# Side-chain replacements in a minibinder against a SocA-like Panacea domain protein

A phenylalanine on one of the target's helices, ringed by hydrophobic binder side chains, was the most distinctive residue of this site. The target was the antitoxin SocA-like Panacea domain-containing protein from Microbacteriaceae, and the starting design was a helical minibinder of 93 residues.

Target sequence: MTTAMTAASYLLTKSLTGDMQLQKLLYYSQAWHLAWTGRPLFDDTIEAWQKGPVVRCVWIDNKRGHIQPDKDGTGLSAYETDVINAVYETYGRHGGAALSGFTHVESPWIEAREGLDANAASRRPISRKTILKCMTRKSIHGDKLTPKPPAPQRDASDAQRFTAAADRQGAKWAETFAELRLR

Starting design: NDAEELRRAVVAWLYQQLQKRGFNINGIAIKDDDDDDDDDSLIEFLVKYLEKQGDKLKDYIKKKAGIELDDEQVKIVIEFIKSILKDLAKNAQ

Backbone model:
């Protein structure tokens, strides 16, 4: 796990079209990391602003020119870097206004703004659970804005849990499979 | 035996589907415990998707185990897959 500032420093080494694009790429980096790993990329809160998701400290420091671009990605794991790159490949061709529009029709931002007028200012946090659910469904559907997931990290514990569940159910279903007329 | 070969091929296919889509198995399990509607659960959503992949499943099983499944047998295999996913959700963490 890293920080939003560290991810932003890495993103700033890429060809960006403005401050709003940085924030949306940062949001989608968190969103797809949650969907692919079940864990956040960073612990920083993402707020449901009128023009879409924002990490406030990154917004402030970026407007002030206080974020140093870091092409080495210091403080990012190889996997975390791969996630950010995959997100950039999918979303980076869109400007901030288009990316804002994408977030406005997705449940994470919509639910965080429940009961607010469209133009209302807000600092309400966007739920990580809602982000994970939304992006997982997109990944299953294969929507055109679905990044290609990076190669998995070591999945030994995930493979063990999958195998254990498969073995438990395999034992329960053994008689059912034995009774199938196969071939 | 054929039943064991079928089971192993189905399990291998399911694992490949999860890996191909980049799904984290723990993420699927955690979300379903707190969801308010079974029709909107990630497990039911994934099962419906995998049902649409029935022809690919038949092809995989034929290639790996030499077993041809009919449509009723595919339904039974899909229920087995669903039981694995529910077990993962129940035994998360």
């Amino acid at each position: 796990m890293t920080t939003a500032m560290t991810a932003a420093s890495y993103l700033l080494t890429k060809s960006l079209t403005g401050d709003m694009q940085l924030q949306k790429l940062l949001y989608y980096s968190q969103a797809w990391h949650l969907a692919w790993t079940g864990r956040p990329l960073f612990d920083d809160t993402i707020e449901a602003w009128q023009k879409g998701p924002v990490v406030r400290c990154v917004w402030i420091d970026n407007k002030r020119g206080h974020i140093q671009p870091d092409k080495d990605g210091t403080g990012l794991s190889a996997y975390e870097t791969d996630v950010i790159n995959a997100v950039y490949e999918t979303y980076g061709r869109h400007g901030g206004a288009a990316l804002s529009g994408f977030t406005h029709v997705e449940s994470p931002w919509i639910e965080a703004r429940e009961g607010l007028d469209a133009n209302a200012a807000s600092r309400r946090p966007i739920s990580r659970k809602t982000i994970l659910k939304c992006m997982t469904r997109k990944s299953i559907h294969g929507d055109k804005l679905t990044p290609k997931p990076p190669a998995p990290q070591r999945d030994a514990s995930d493979a063990q849990r999958f195998t254990a569940a498969a073995d438990r159910q395999g034992a329960k279903w053994a008689e059912t499979f034995a009774e199938l007329r196969l071939r | 035996n054929d039943a064991e070969e079928l089971r192993r091929a189905v399990v291998a296919w399911l694992y490949q589907q999860l890996q191909k889509r980049g799904f984290n198995i723990n993420g699927i399990a955690i979300k379903d415990d707190d969801d308010d509607d079974d029709d909107d659960s990630l497990i039911e959503f994934l099962v419906k998707y995998l049902e649409k992949q029935g022809d690919k499943l038949k092809d995989y099983i034929k290639k790996k185990a030499g077993i041809e499944l009919d449509d009723e047998q595919v339904k039974i295999v899909i229920e087995f897959i669903k039981s694995i996913l529910k077990d993962l959700a129940k035994n998360a963490q």

That phenylalanine, F162, lay against binder residues V11, L14, Y15, L18, I25 and L88. The binder's fourth helix ran along target Q169 and W173, while its third met target R137, I140 and H141. All structures and outcomes here came from computing and comparing predicted complexes, and none was measured.

## Step 1: E79R and N91F

Both replacements fell in the binder's fourth helix, where E79 rested on target W173 and N91 only grazed target R168. The variant ranked about level with the starting design and was not kept. R79 still lay against W173, and F91 settled on R168. Glutamate and arginine can both offer methylene groups to a ring, which may be why reversing the charge was tolerated.

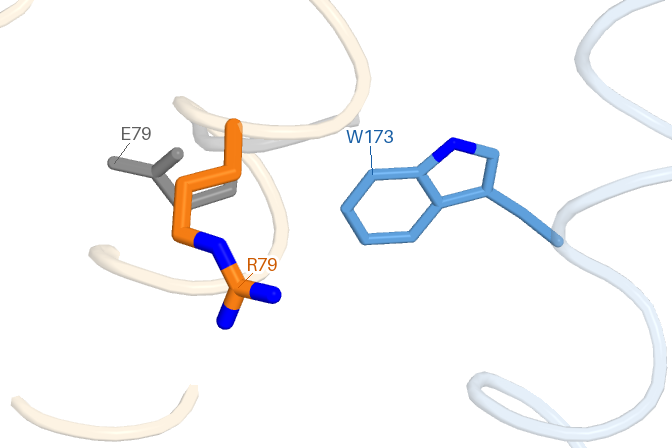
E79R beside target W173, with the old side chain in gray, the new one in orange and the target in blue. Here and below, any dashes link polar atoms that lie close in one sampled model; the text follows the consensus of the predictions, so the two can differ.

## Step 2: K31Q

Glutamine replaced K31 of the second helix, which had only brushed target K129 and K133. Predicted binding was essentially unchanged, so lysine stayed. Q31 lay against target L132 and T136 and hydrogen-bonded to the latter, but these closer contacts brought no evident benefit.

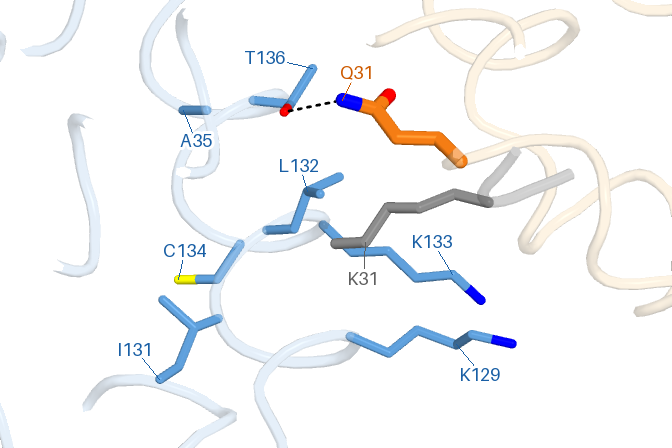
K31Q among target A35, K129, L132, K133 and T136.

## Step 3: N26E

N26, in the second helix, hydrogen-bonded to target D158 and R161 before it was changed to glutamate. The design ranked about the same and was set aside. E26 touched target G38 and formed salt bridges with target R39 and R161, but it also came close to the negative charge of D158. That repulsion may have cancelled the attraction to the arginines.

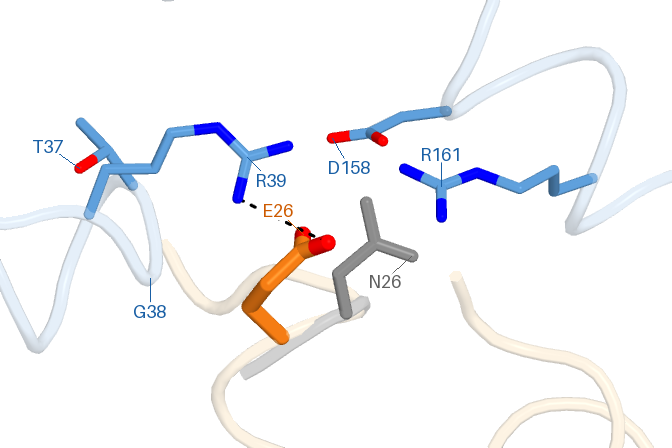
N26E with target T37, G38, R39, D158 and R161.

## Step 4: Y15W and G27A

Tryptophan replaced Y15, which sat against target F162 from the first helix, and alanine replaced G27, which scarcely reached target G38 and L132 from the second. The pair was predicted to bind better and became the best design so far.

W15 covered target A159 as well as F162, while A27 made only glancing contact with target L132 and T136. Elsewhere, binder L6 reached target F177 and binder R21 lost a backbone hydrogen bond to target S139. The larger ring may have buried more surface, and alanine may have steadied its helix, but neither replacement was tested alone.

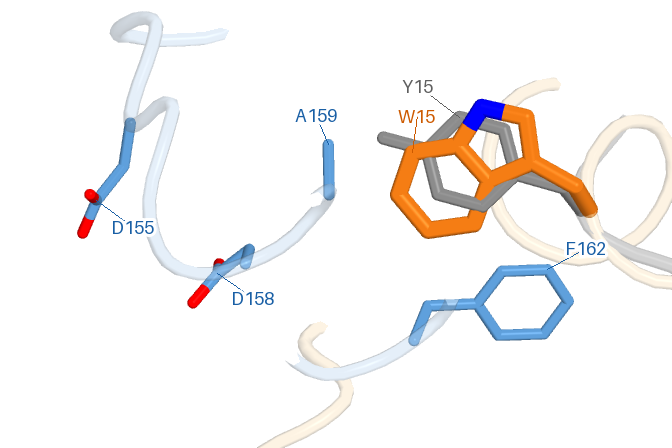
Y15W with target D155, D158, A159 and F162.

## Step 5: A3P

Near the start of the first helix, A3 touched target F177 and was exchanged for proline. The ranking hardly moved, and alanine was retained. P3 contacted target F177, A178 and L182, and binder E68 gained a main-chain hydrogen bond with target R183. Proline is often tolerated in a helix's first turn, which probably applied here.

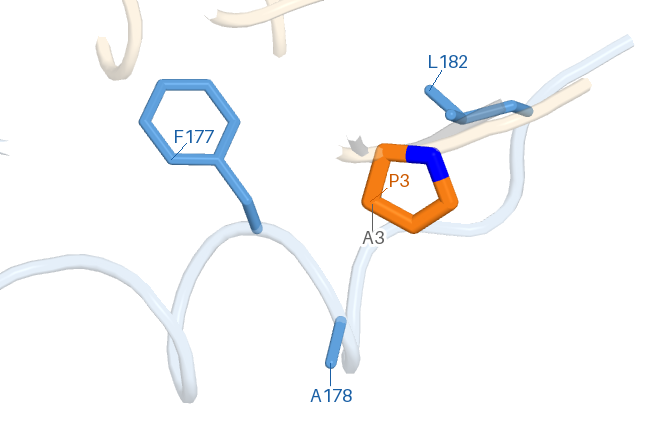
A3P next to target F177, A178 and L182.

## Step 6: D2K and F45Y

D2, in the first helix, had touched target L182 and formed a salt bridge with target R183; it became lysine. F45, in the third helix, had lain across target R137, I140 and H141; it became tyrosine. This design ranked higher, and both replacements were carried forward.

Y45 preserved the ring's contacts and added a hydrogen bond to H141. K2 stayed on L182 without the salt bridge, while the backbone of binder E68 bonded to that of R183. The tyrosine hydroxyl was a plausible source of the gain, though its share could not be separated from that of D2K.

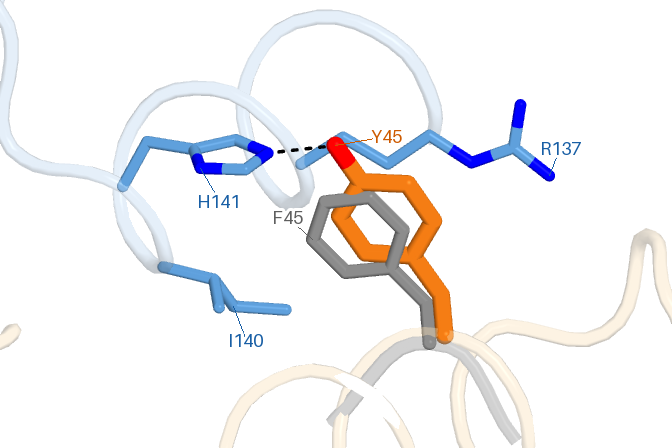
F45Y against target R137, I140 and H141.

## Step 7: D34K

Lysine replaced D34, which lay in the binder's aspartate-rich loop and had no stable target contact in the best design so far. The variant was predicted to bind about as well and was dropped. K34 found no lasting partner either, suggesting that charge mattered little at this position.

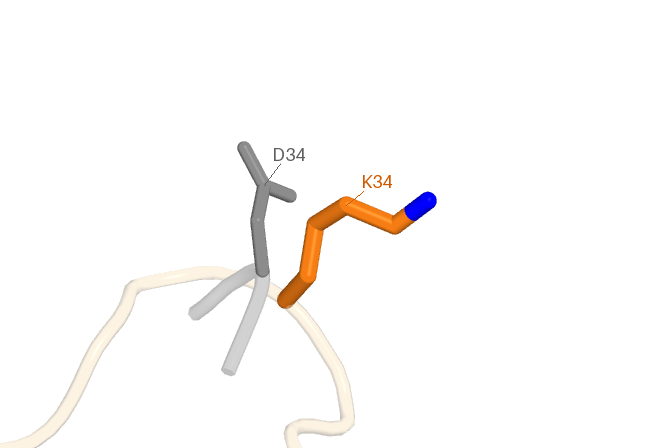
D34K, with no target residue near enough to be drawn.

## Step 8: Y45M

Methionine took the place of Y45, which had covered target R137, I140 and H141 and hydrogen-bonded to the histidine. The result was predicted to bind more weakly, so tyrosine remained. M45 held on to R137 alone, and contacts elsewhere disappeared, including that of binder R21 with target S139. A flexible thioether apparently could not stand in for a broad ring with a polar tip.

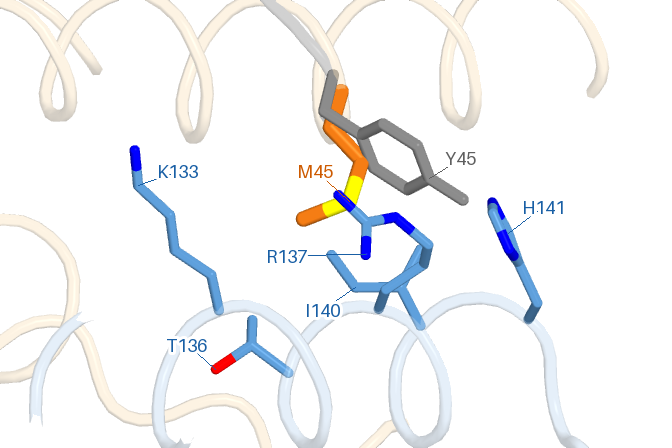
Y45M with target K133, T136, R137, I140 and H141.

## Step 9: N26D

Binder N26, by now hydrogen-bonded only to target R161, was changed to aspartate. This variant was predicted to bind more tightly and became the best design so far.

D26 formed a salt bridge with R161. Nearby contacts shifted too: binder R21 gained backbone hydrogen bonds to target W36 and S139, while binder residues 30 to 32 lost contacts with target K129, L132 and K133. Glutamate had also reached R161 in step 3, on an earlier design, without a benefit. The shorter aspartate may have paired with the arginine while avoiding repulsion from target D158.

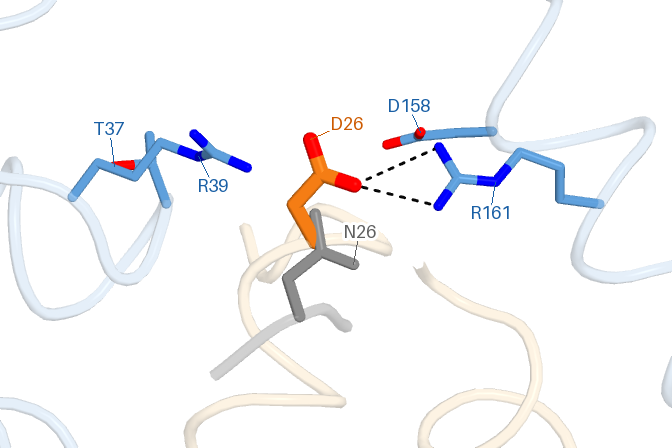
N26D with target T37, R39, D158 and R161.

## Step 10: D36E

In the binder's acidic loop, D36 formed salt bridges with target K129 and K133 and was lengthened to glutamate. The design ranked lower, and aspartate was kept. E36 had no consistent contact with the target, and binder R21 lost its backbone bond to target W36. Since the charge was unchanged, the likely cause was geometry, with the extra methylene misplacing the carboxylate or shifting the loop.

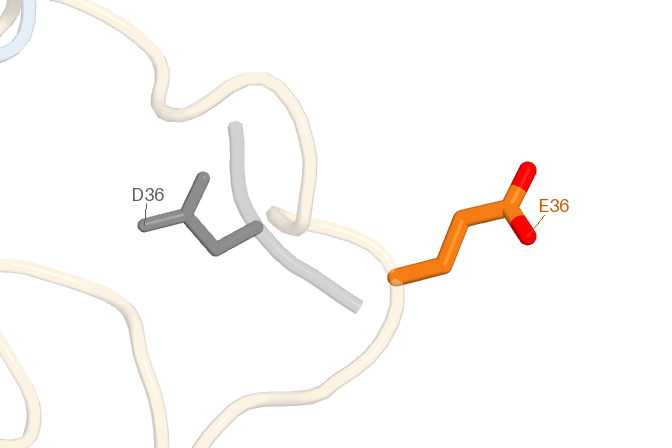
D36E, with the old binder laid onto the new pose and no target residue close enough to be drawn.

## Step 11: N24Q

Glutamine replaced N24, in the loop after the first helix, which touched target T37 and shared a main-chain hydrogen bond with target W36. The variant was predicted to bind better and was adopted. Q24 made the same contacts, so these did not explain the gain. A salt bridge appeared between binder D33 and target K129, but its link to the replacement was unclear.

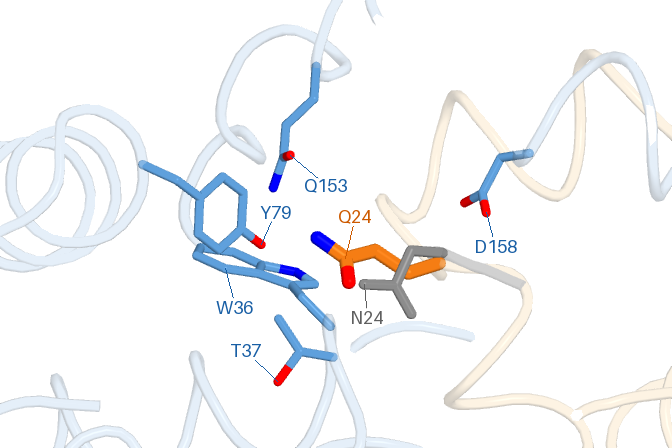
N24Q among target W36, T37, Y79, Q153 and D158.

## Step 12: L18H and A27G

Histidine replaced L18, a first-helix member of the cluster around target F162, and glycine replaced A27, which now rested on target T37. The design was predicted to bind far worse and was discarded.

H18 left F162 and hydrogen-bonded to target R154, while G27 no longer lay against T37. Binder R21 and F23 lost their packing with target S139, and binder D26 came near the like charge of target D158. A polar residue in the hydrophobic cluster, a more flexible second helix, or both could have caused the loss.

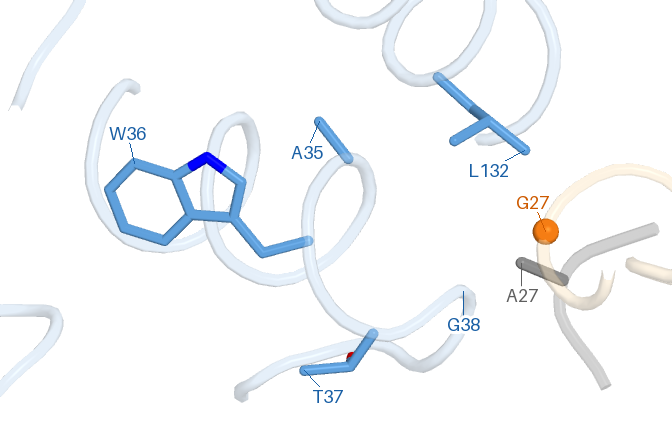
A27G with target A35, W36, T37, G38 and L132.

## Step 13: D87A

D87, in the fourth helix, was cut back to alanine. It had touched target A165, formed a salt bridge with target R168 and hydrogen-bonded to target Q169. The variant ranked alongside the best design so far and was not taken up. A87 merely touched Q169, so the lost polar bonds were perhaps worth little more than the bonds to water they had displaced.

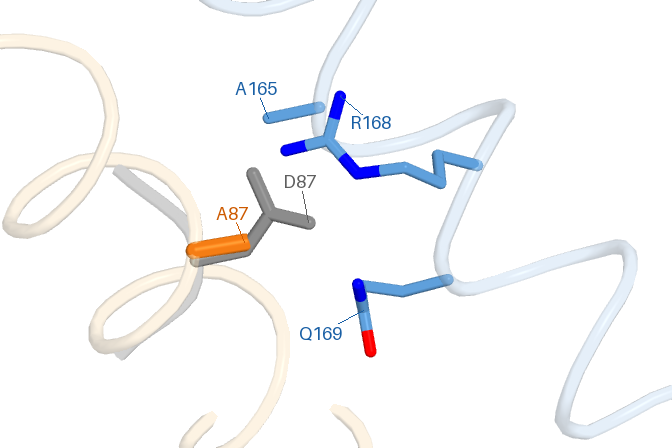
D87A beside target A165, R168 and Q169.

## Step 14: E68D

Aspartate replaced E68, in the loop before the fourth helix, whose backbone bonded to that of target R183. Predicted binding stayed much the same, and glutamate was left in place. D68 kept the bond, as expected of an interaction that did not use the side chain.

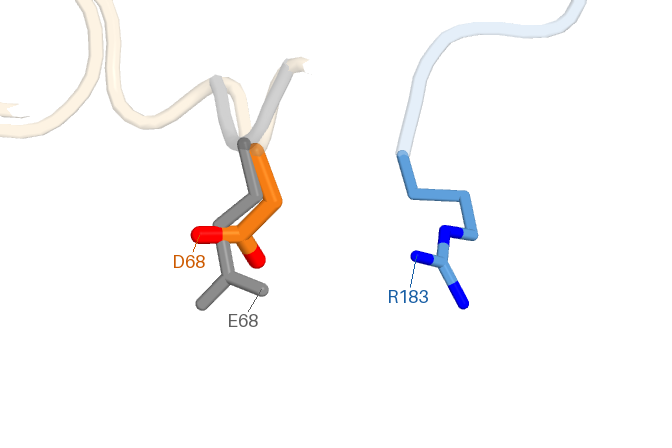
E68D next to target R183.

## Step 15: L14E and I30D

Acidic residues replaced L14, which met target F162 from the first helix, and I30, which met target G38 and L132 from the second. The ranking showed no real change, and neither was carried forward. E14 still touched F162, D30 retained L132, and binder I84 also reached F162. The methylene groups of glutamate may have partly substituted for leucine, with I84 making up some of the difference.

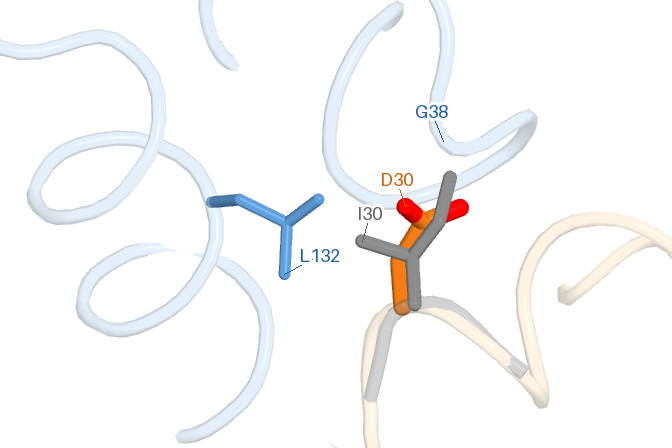
I30D with target G38 and L132.

## Step 16: I84V

I84 lay against target A166 and Q169 from the fourth helix and was shortened to valine. The two designs were predicted to bind similarly, so isoleucine stayed. V84 touched target A165, A166 and Q169, while binder I76 lost contact with target W173. The smaller branched side chain seemed sufficient for this surface.

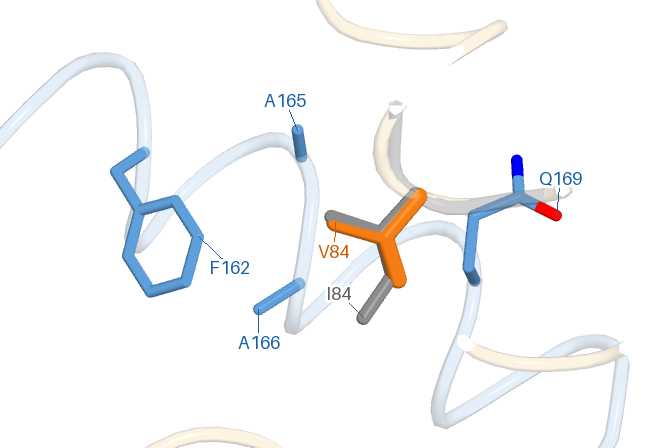
I84V among target F162, A165, A166 and Q169.

## Step 17: L6Q and A27V

Glutamine replaced L6, which touched target L182 from the first helix, and valine replaced A27, which touched target T37 from the second. The variant ranked about even with the best design so far and was not kept.

Q6 lay on target F177 instead, and V27 reached both T37 and target G38. Binder D40 gained salt bridges with target K133 and R137, whereas binder K2 and K31 lost contacts. These gains and losses may have balanced out.

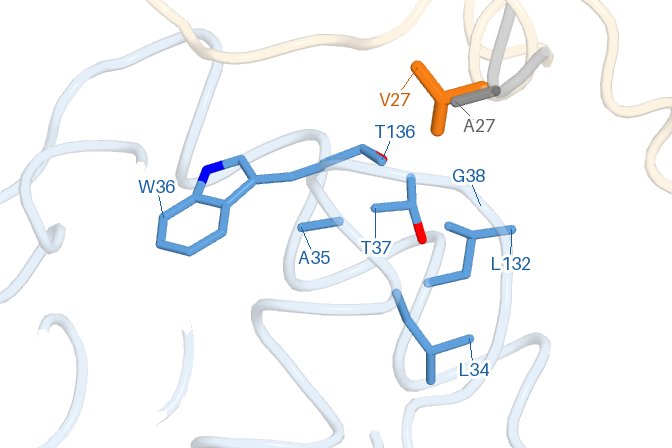
A27V with target L34, A35, W36, T37, G38, L132 and T136.

## The final design: D2K, Y15W, N24Q, N26D, G27A and F45Y

The best design overall came from step 11 and combined the replacements of steps 4, 6, 9 and 11. It ranked far higher than the start, and its interface was predicted with confidence.

Final design: NKAEELRRAVVAWLWQQLQKRGFQIDAIAIKDDDDDDDDDSLIEYLVKYLEKQGDKLKDYIKKKAGIELDDEQVKIVIEFIKSILKDLAKNAQ

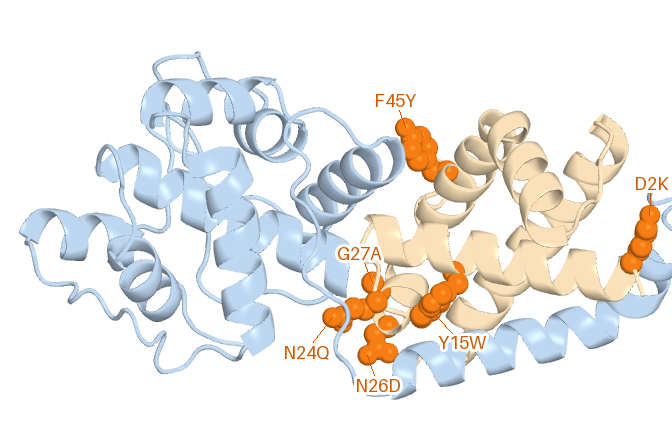
The whole final complex, with the target in pale blue, the binder in pale orange and the side chains that differ from the start as orange spheres.

## What this target wanted from a binder

The predictions favored a hydrophobic cluster around target F162, built from binder V11, L14, W15, L18 and L88. Binder F80 and S83, never varied, covered target Q169 and W173. At position 45 the preference was for an aromatic ring across target R137, I140 and H141, with tyrosine adding a hydrogen bond. The predictions also favored a short acid at position 26 facing target R161, glutamine at 24 and aspartate over glutamate at 36. Tryptophan at 15 and alanine at 27 were supported only as a pair, as were the changes to lysine at 2 and tyrosine at 45.

The choices to avoid, by these predictions, were methionine at binder position 45, glutamate at 36 and above all histidine at 18 combined with glycine at 27. The replacements tried at positions 3, 6, 14, 30, 31, 34, 68, 79, 84, 87 and 91, some only in pairs, made little difference, even where they added contacts.